Interviewer: The target is a Streptomyces MmcQ/YjbR family DNA-binding protein: MSASGDRLQDTARRAALALPDVSHGYPFTPGLDVYKVAGKVFLIVTDDPDEQIITVKCEPEHARAHVRGYASITPGRYLDKRHWISLGPGPGITERLITDAVEDSYDLVAERLPRPAPRVRRARRRRVVPEPPADPRRLRQGQ

The starting antibody Fv, with VH and VL each numbered sequentially, is: VH: EVQLVESGGGLVQPGGSLRLSCAASGFTFSDYWMSWVRQAPGKGLEWVSVITLSGSAYYADSVKGRFTISRHNSKNTLYLQMNSLRAEDTAVYYCARDIFTFGVWGQGTTVTVSS VL: DIVMTQSPSFLSASVGDRVTITCRASQGIDDDFFAWYQQKPGKAPKLLIYAADILESGVPSRFSGSGSGTEFTLTISSLQPEDFATYYCQQGYGFPSITFGQGTKLEIK

Designer: Every structure and binding outcome here is a computational prediction, not a measurement.

Interviewer: The first mutant combines VL Ile54Glu, Tyr93Asn and Phe95Leu. On the target, the isoleucine touches His83, the tyrosine hydrogen-bonds to Lys36 and the Gly39 backbone, and the phenylalanine rests against Phe28 and Thr29. What happens?

Designer: It is predicted to bind more weakly than the start. VL Glu54 bonds with target Arg82 and His83, but VL Asn93 loses both hydrogen bonds and VL Leu95 keeps only target Phe28. Those losses probably outweigh the gain.

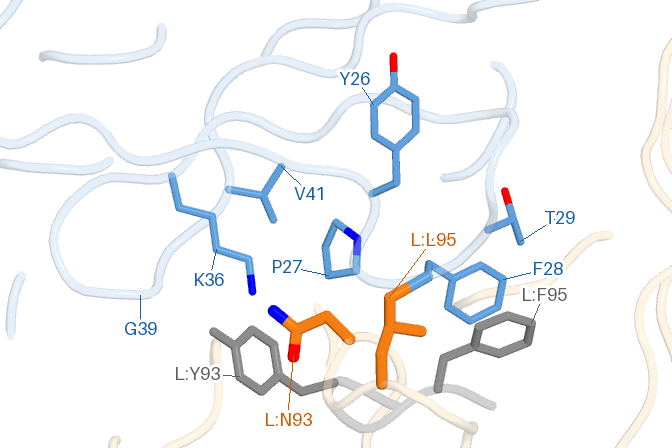
VL Phe95Leu and Tyr93Asn, with old side chains gray, new ones orange, and target residues including Phe28, Thr29 and Lys36 blue. Throughout, dashed lines are the polar contacts of just the one model drawn; some don't hold up in repeat predictions, and the text doesn't count them.

Interviewer: And VL Ile54Glu alone, beside target His83?

Designer: That is expected to help, and it becomes the incumbent. Glutamate keeps the histidine contact and adds a hydrogen bond to it, the likely benefit.

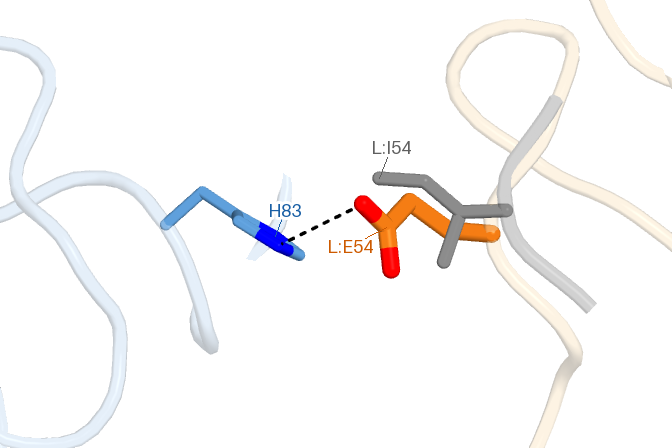
VL Ile54Glu beside target His83.

Interviewer: What if VL Glu54Lys replaces that hydrogen-bonding glutamate?

Designer: Predicted binding is much weaker, so glutamate stays. Lysine still touches target His83 but lacks the bond, and nearby target Arg112 probably repels it.

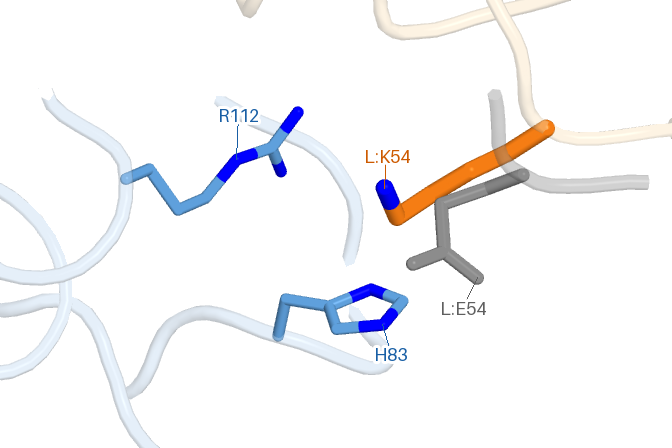
VL Glu54Lys with target His83 and Arg112.

Interviewer: How about VH Thr52Asn with VL Leu55Gln? Neither original residue consistently touches the target.

Designer: This is a better predicted binder, and both mutations carry forward. Neither new residue makes a steady contact, and VH Asp31 loses its salt bridge to target Arg77, so the contacts don't explain the gain.

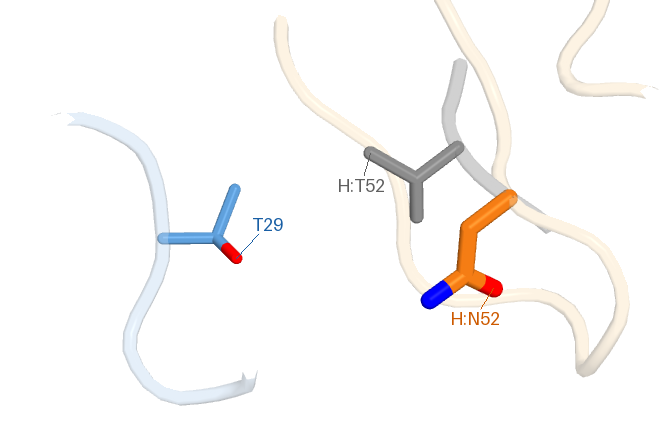
VH Thr52Asn with target Thr29.

Interviewer: VL Phe95Asp replaces the CDR-L3 ring lying against target Phe28 and Thr29. What follows?

Designer: It is expected to hurt, and the incumbent stays. Aspartate holds neither contact, and several VH contacts rearrange. A small charged group seems ill suited to this largely nonpolar patch.

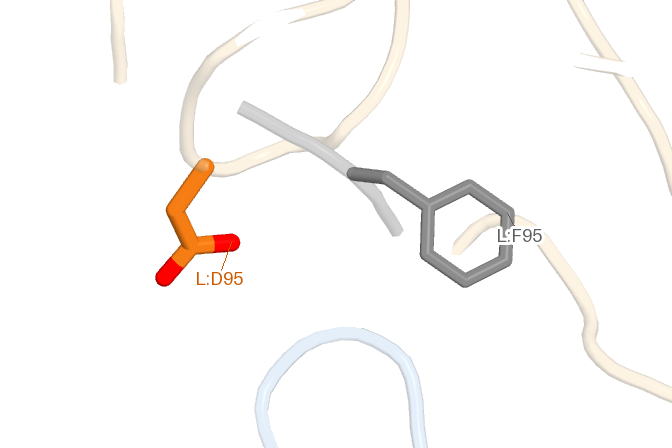
VL Phe95Asp, with the old binder overlaid on the new pose and no target residue close enough to draw.

Interviewer: And VH Asp31Lys, in CDR-H1, where the backbone hydrogen-bonds to target Arg77?

Designer: The mutant is a poorer predicted binder. That bond survives and new contacts form elsewhere, but VH Tyr32 leaves target Lys81, while VH Trp33 and Tyr58 leave target Thr29. The cost may be indirect.

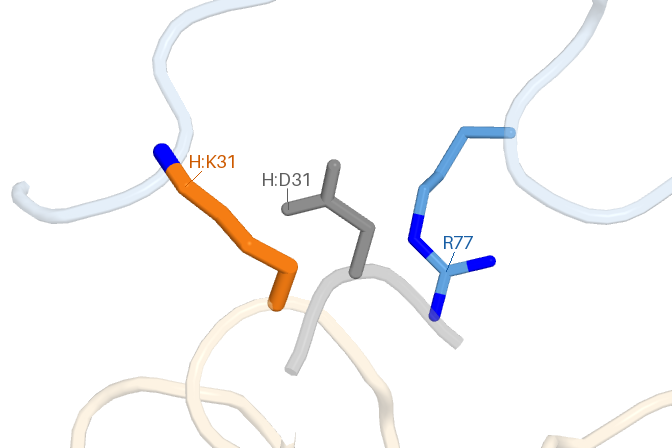
VH Asp31Lys beside target Arg77.

Interviewer: Next are VL Ile29Val and Tyr50Asn. The isoleucine has no regular target contact, while the framework tyrosine lies against target Asp80 and His83.

Designer: Together they are expected to hurt badly. VL Val29 makes no lasting contact and VL Asn50 only grazes target Asp80. VL Glu54 gains a salt bridge to target Arg82 but also sits near that aspartate. Repulsion could contribute, though neither mutation is isolated.

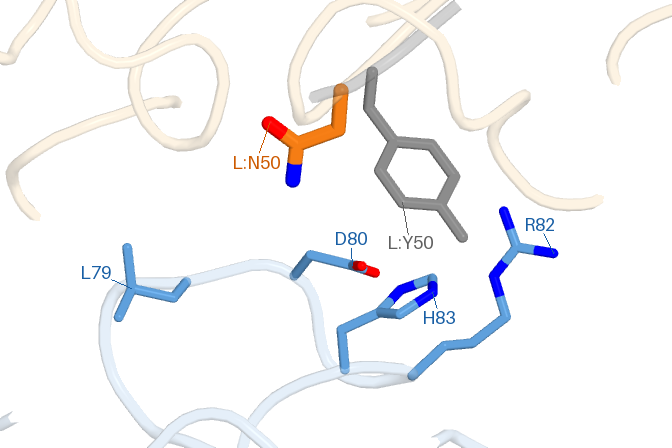
VL Tyr50Asn with target Leu79, Asp80, Arg82 and His83.

Interviewer: What about VH Trp33Met and Leu53Pro? The tryptophan touches target Thr29, Leu32 and Tyr78, and the leucine target Glu51 and Arg77.

Designer: That mutant is predicted to bind far more weakly. Methionine retains only target Tyr78, and proline scarcely reaches the leucine's partners. Lost packing at either position could be responsible.

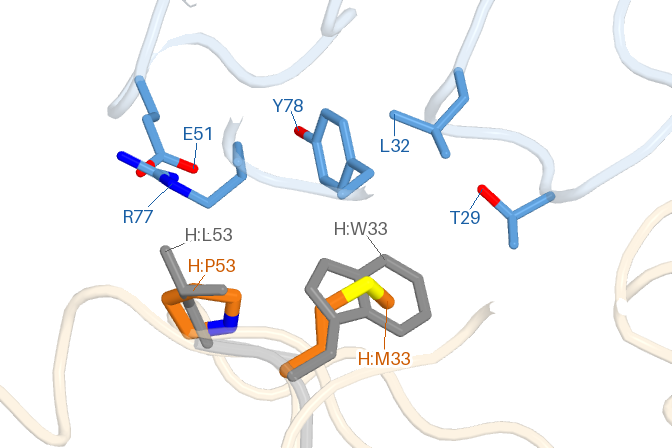
VH Trp33Met and Leu53Pro with target Thr29, Leu32, Glu51, Arg77 and Tyr78.

Interviewer: Suppose VL Glu54Ile comes with VL Gly92Ala. In the incumbent, the glutamate simply rests against target His83, and the glycine has no steady partner.

Designer: The result is a much poorer predicted binder. Isoleucine keeps the histidine contact and alanine brushes target Phe28, while VL Tyr50 loses target His83. These small changes hardly explain so large a drop.

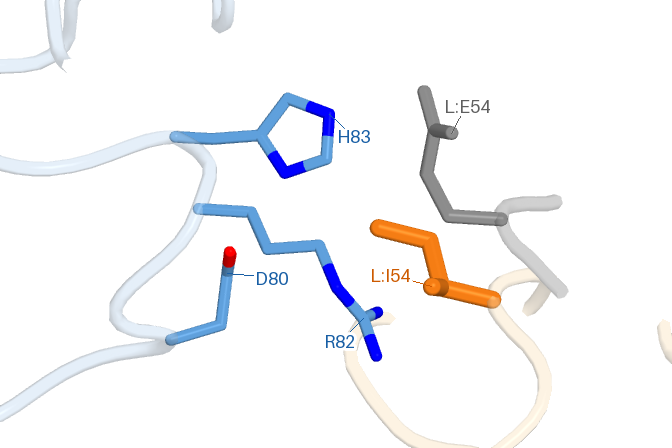
VL Glu54Ile with target Asp80, Arg82 and His83.

Interviewer: VL Tyr50Gln and Phe95Tyr change two rings, one against target Asp80 and His83, the other against target Phe28 and Thr29. How do they fare?

Designer: They are expected to hurt. The binder shifts, with glutamine keeping only target Asp80 and tyrosine only target Phe28. VH Asp98 also loses its salt bridge to target Lys81. New VH hydrogen bonds apparently fail to compensate.

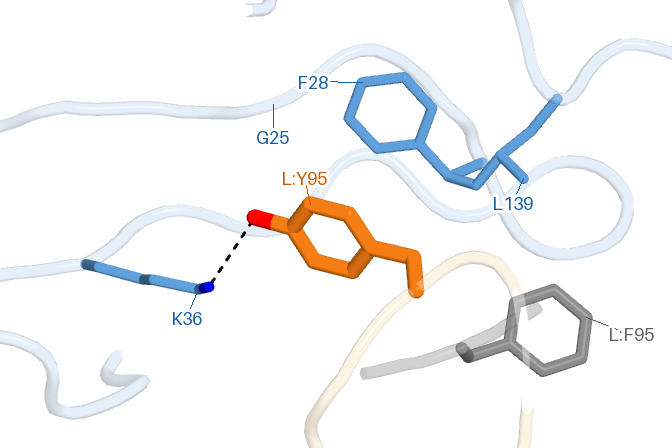
VL Phe95Tyr near target Phe28 and Lys36, with the old binder overlaid on the new pose.

Interviewer: Consider VH Tyr32His, Leu53Lys and Phe100Ile. On the target, the tyrosine touches Lys81, the leucine Glu51 and Arg77, and the phenylalanine Phe28, Tyr78 and Leu79.

Designer: Binding is predicted to be far weaker. In a shifted pose, the lysine reaches target Asp48, Asp50 and Glu51, but the histidine merely skims target Arg77 and the isoleucine keeps only target Tyr78. Reduced aromatic packing is a plausible cause, with no single mutation to blame.

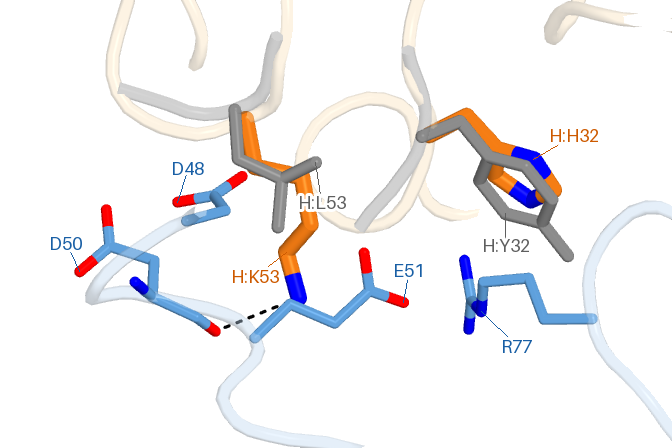
VH Leu53Lys and Tyr32His with target Asp48, Asp50, Glu51 and Arg77, the old binder overlaid on the new pose.

Interviewer: And VH Tyr32Arg with VL Asp32Tyr? The tyrosine touches target Lys81, while the aspartate forms a salt bridge with target Lys57 and contacts target Trp84.

Designer: This is a far poorer predicted binder. No reliable pose emerges, so its contacts are unknown. Losing the salt bridge or adding positive charge near a lysine might matter, but both are guesses.

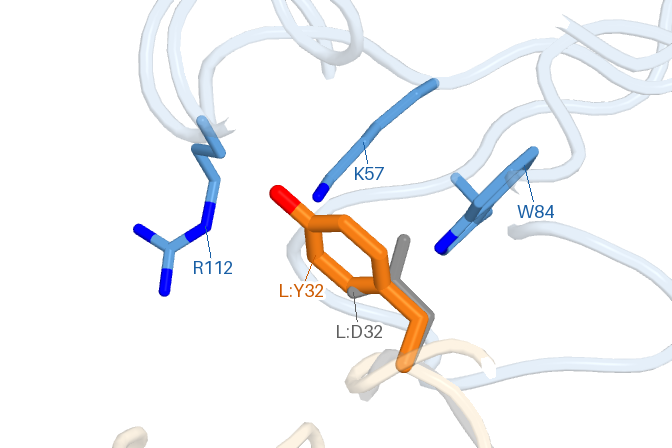
VL Asp32Tyr overlaid on the earlier design's pose, with target Lys57, Trp84 and Arg112.

Interviewer: What does VH Asp98Ser do? That CDR-H3 aspartate pairs with target Lys81.

Designer: It is expected to hurt greatly, again leaving the incumbent in place. Serine loses the salt bridge and only brushes target Arg77, suggesting that negative charge matters here.

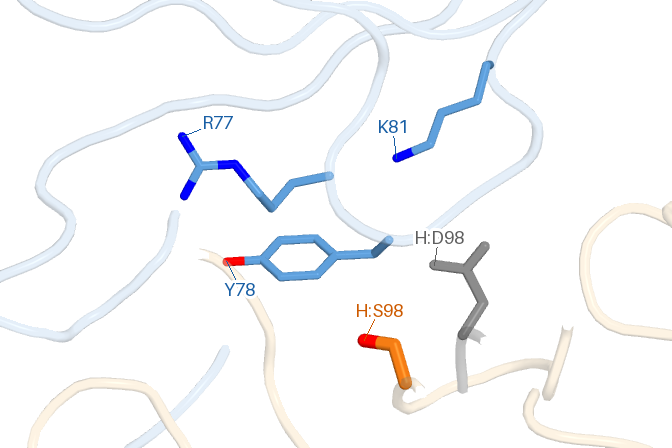
VH Asp98Ser with target Arg77, Tyr78 and Lys81.

Interviewer: Now take VL Tyr50Asn, Glu54Ile and Gly92Ala together. The tyrosine touches target Asp80 and His83, the glutamate that same histidine, and the glycine nothing consistently.

Designer: This mutant is predicted to bind more tightly and becomes the incumbent. VL Asn50 hydrogen-bonds to target Asp80, VL Ile54 covers target Asp80 and His83, and VL Ala92 grazes target Phe28. The VL Gln55 backbone also bonds to target Arg82, although acidic VL Glu56 now lies near target Asp80.

Only VL Tyr50Asn separates this from the much poorer VL Glu54Ile and Gly92Ala pair, so it is expected to help in this setting. Its earlier appearance, with VL Val29 and Glu54, suggests that its value depends on the surrounding residues.

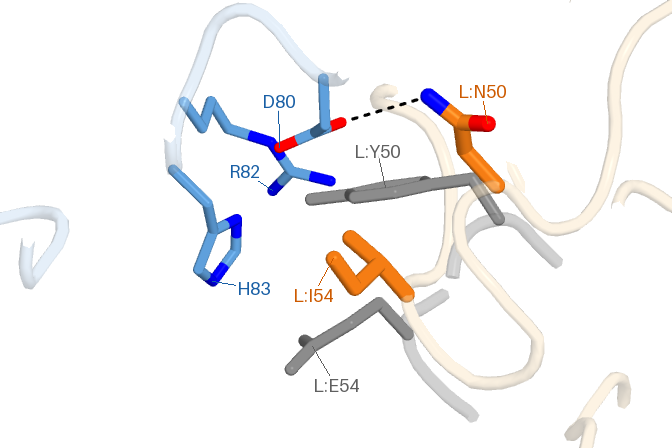
VL Glu54Ile and Tyr50Asn with target Asp80, Arg82 and His83.

Interviewer: What about VL Asp30Ala? This CDR-L1 aspartate lies against target Lys40 and hydrogen-bonds to the target Val41 backbone.

Designer: Much weaker binding is predicted. Alanine just grazes target Gly39, and VL Asn50 and Tyr93 each lose a hydrogen bond. A methyl group cannot bond to the backbone, which probably removes an anchor.

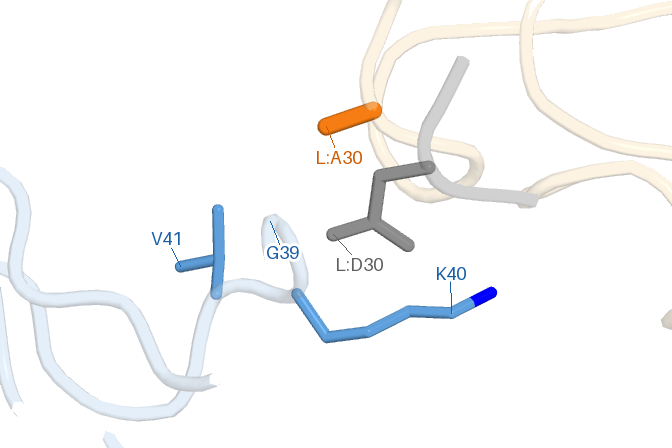
VL Asp30Ala with target Gly39, Lys40 and Val41.

Interviewer: And VL Asp30Gln at that same site, together with VH Ile99Gly, where isoleucine touches target Tyr78?

Designer: The pair is expected to hurt severely. Glutamine preserves the aspartate's contacts, but glycine loses target Tyr78. VH Phe100 also leaves target Leu79, and VL Asp31 loses its salt bridge to target Lys40. Either mutation could contribute.

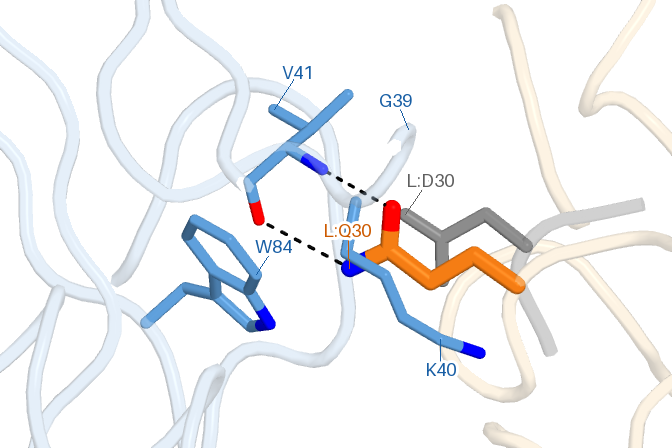
VL Asp30Gln with target Gly39, Lys40, Val41 and Trp84.

Interviewer: Which design is best overall?

Designer: The incumbent with VH Thr52Asn and VL Tyr50Asn, Leu55Gln and Gly92Ala, and with VL Ile54 restored. It is a far better predicted binder than the start, with a confidently modelled interface: VH: EVQLVESGGGLVQPGGSLRLSCAASGFTFSDYWMSWVRQAPGKGLEWVSVINLSGSAYYADSVKGRFTISRHNSKNTLYLQMNSLRAEDTAVYYCARDIFTFGVWGQGTTVTVSS VL: DIVMTQSPSFLSASVGDRVTITCRASQGIDDDFFAWYQQKPGKAPKLLINAADIQESGVPSRFSGSGSGTEFTLTISSLQPEDFATYYCQQAYGFPSITFGQGTKLEIK

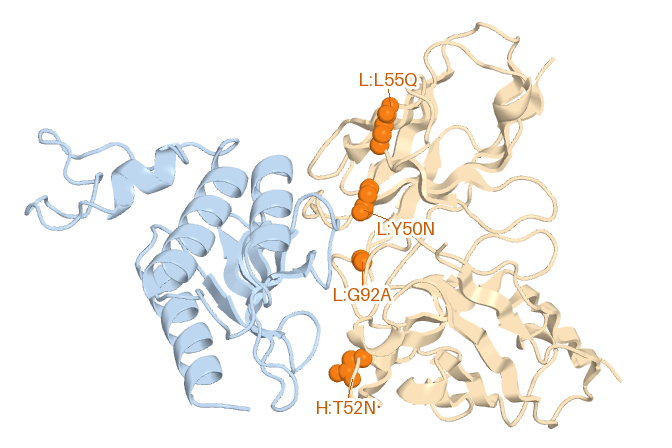
The final complex, with the target pale blue, the binder pale orange, and side chains differing from the start as orange spheres.

Interviewer: So what does this target want from a binder?

Designer: The predictions favor large hydrophobic side chains over target Phe28, Thr29, Leu32, Tyr78 and Leu79, supplied by VH Trp33, Ile99 and Phe100 and VL Phe33 and Phe95. They also favor acids facing basic residues: VH Asp98 at target Lys81, and VL Asp31, Asp32 and Asp53 at target Lys40, Lys57 and Arg112, respectively. VL Asp30 and Tyr93 add hydrogen bonds to the target backbone. Single mutations support VH Asp98 and VL Asp30 and Phe95, while the rest depend on combined mutations or modelled contacts.

Near target Asp80 and His83, residues are best chosen together, with VL Asn50 and Ile54 favored in a design carrying VL Ala92. The predictions argue against lysine at VL position 54 or VH position 31, shrinking the central hydrophobic residues, and removing the anchoring aspartates.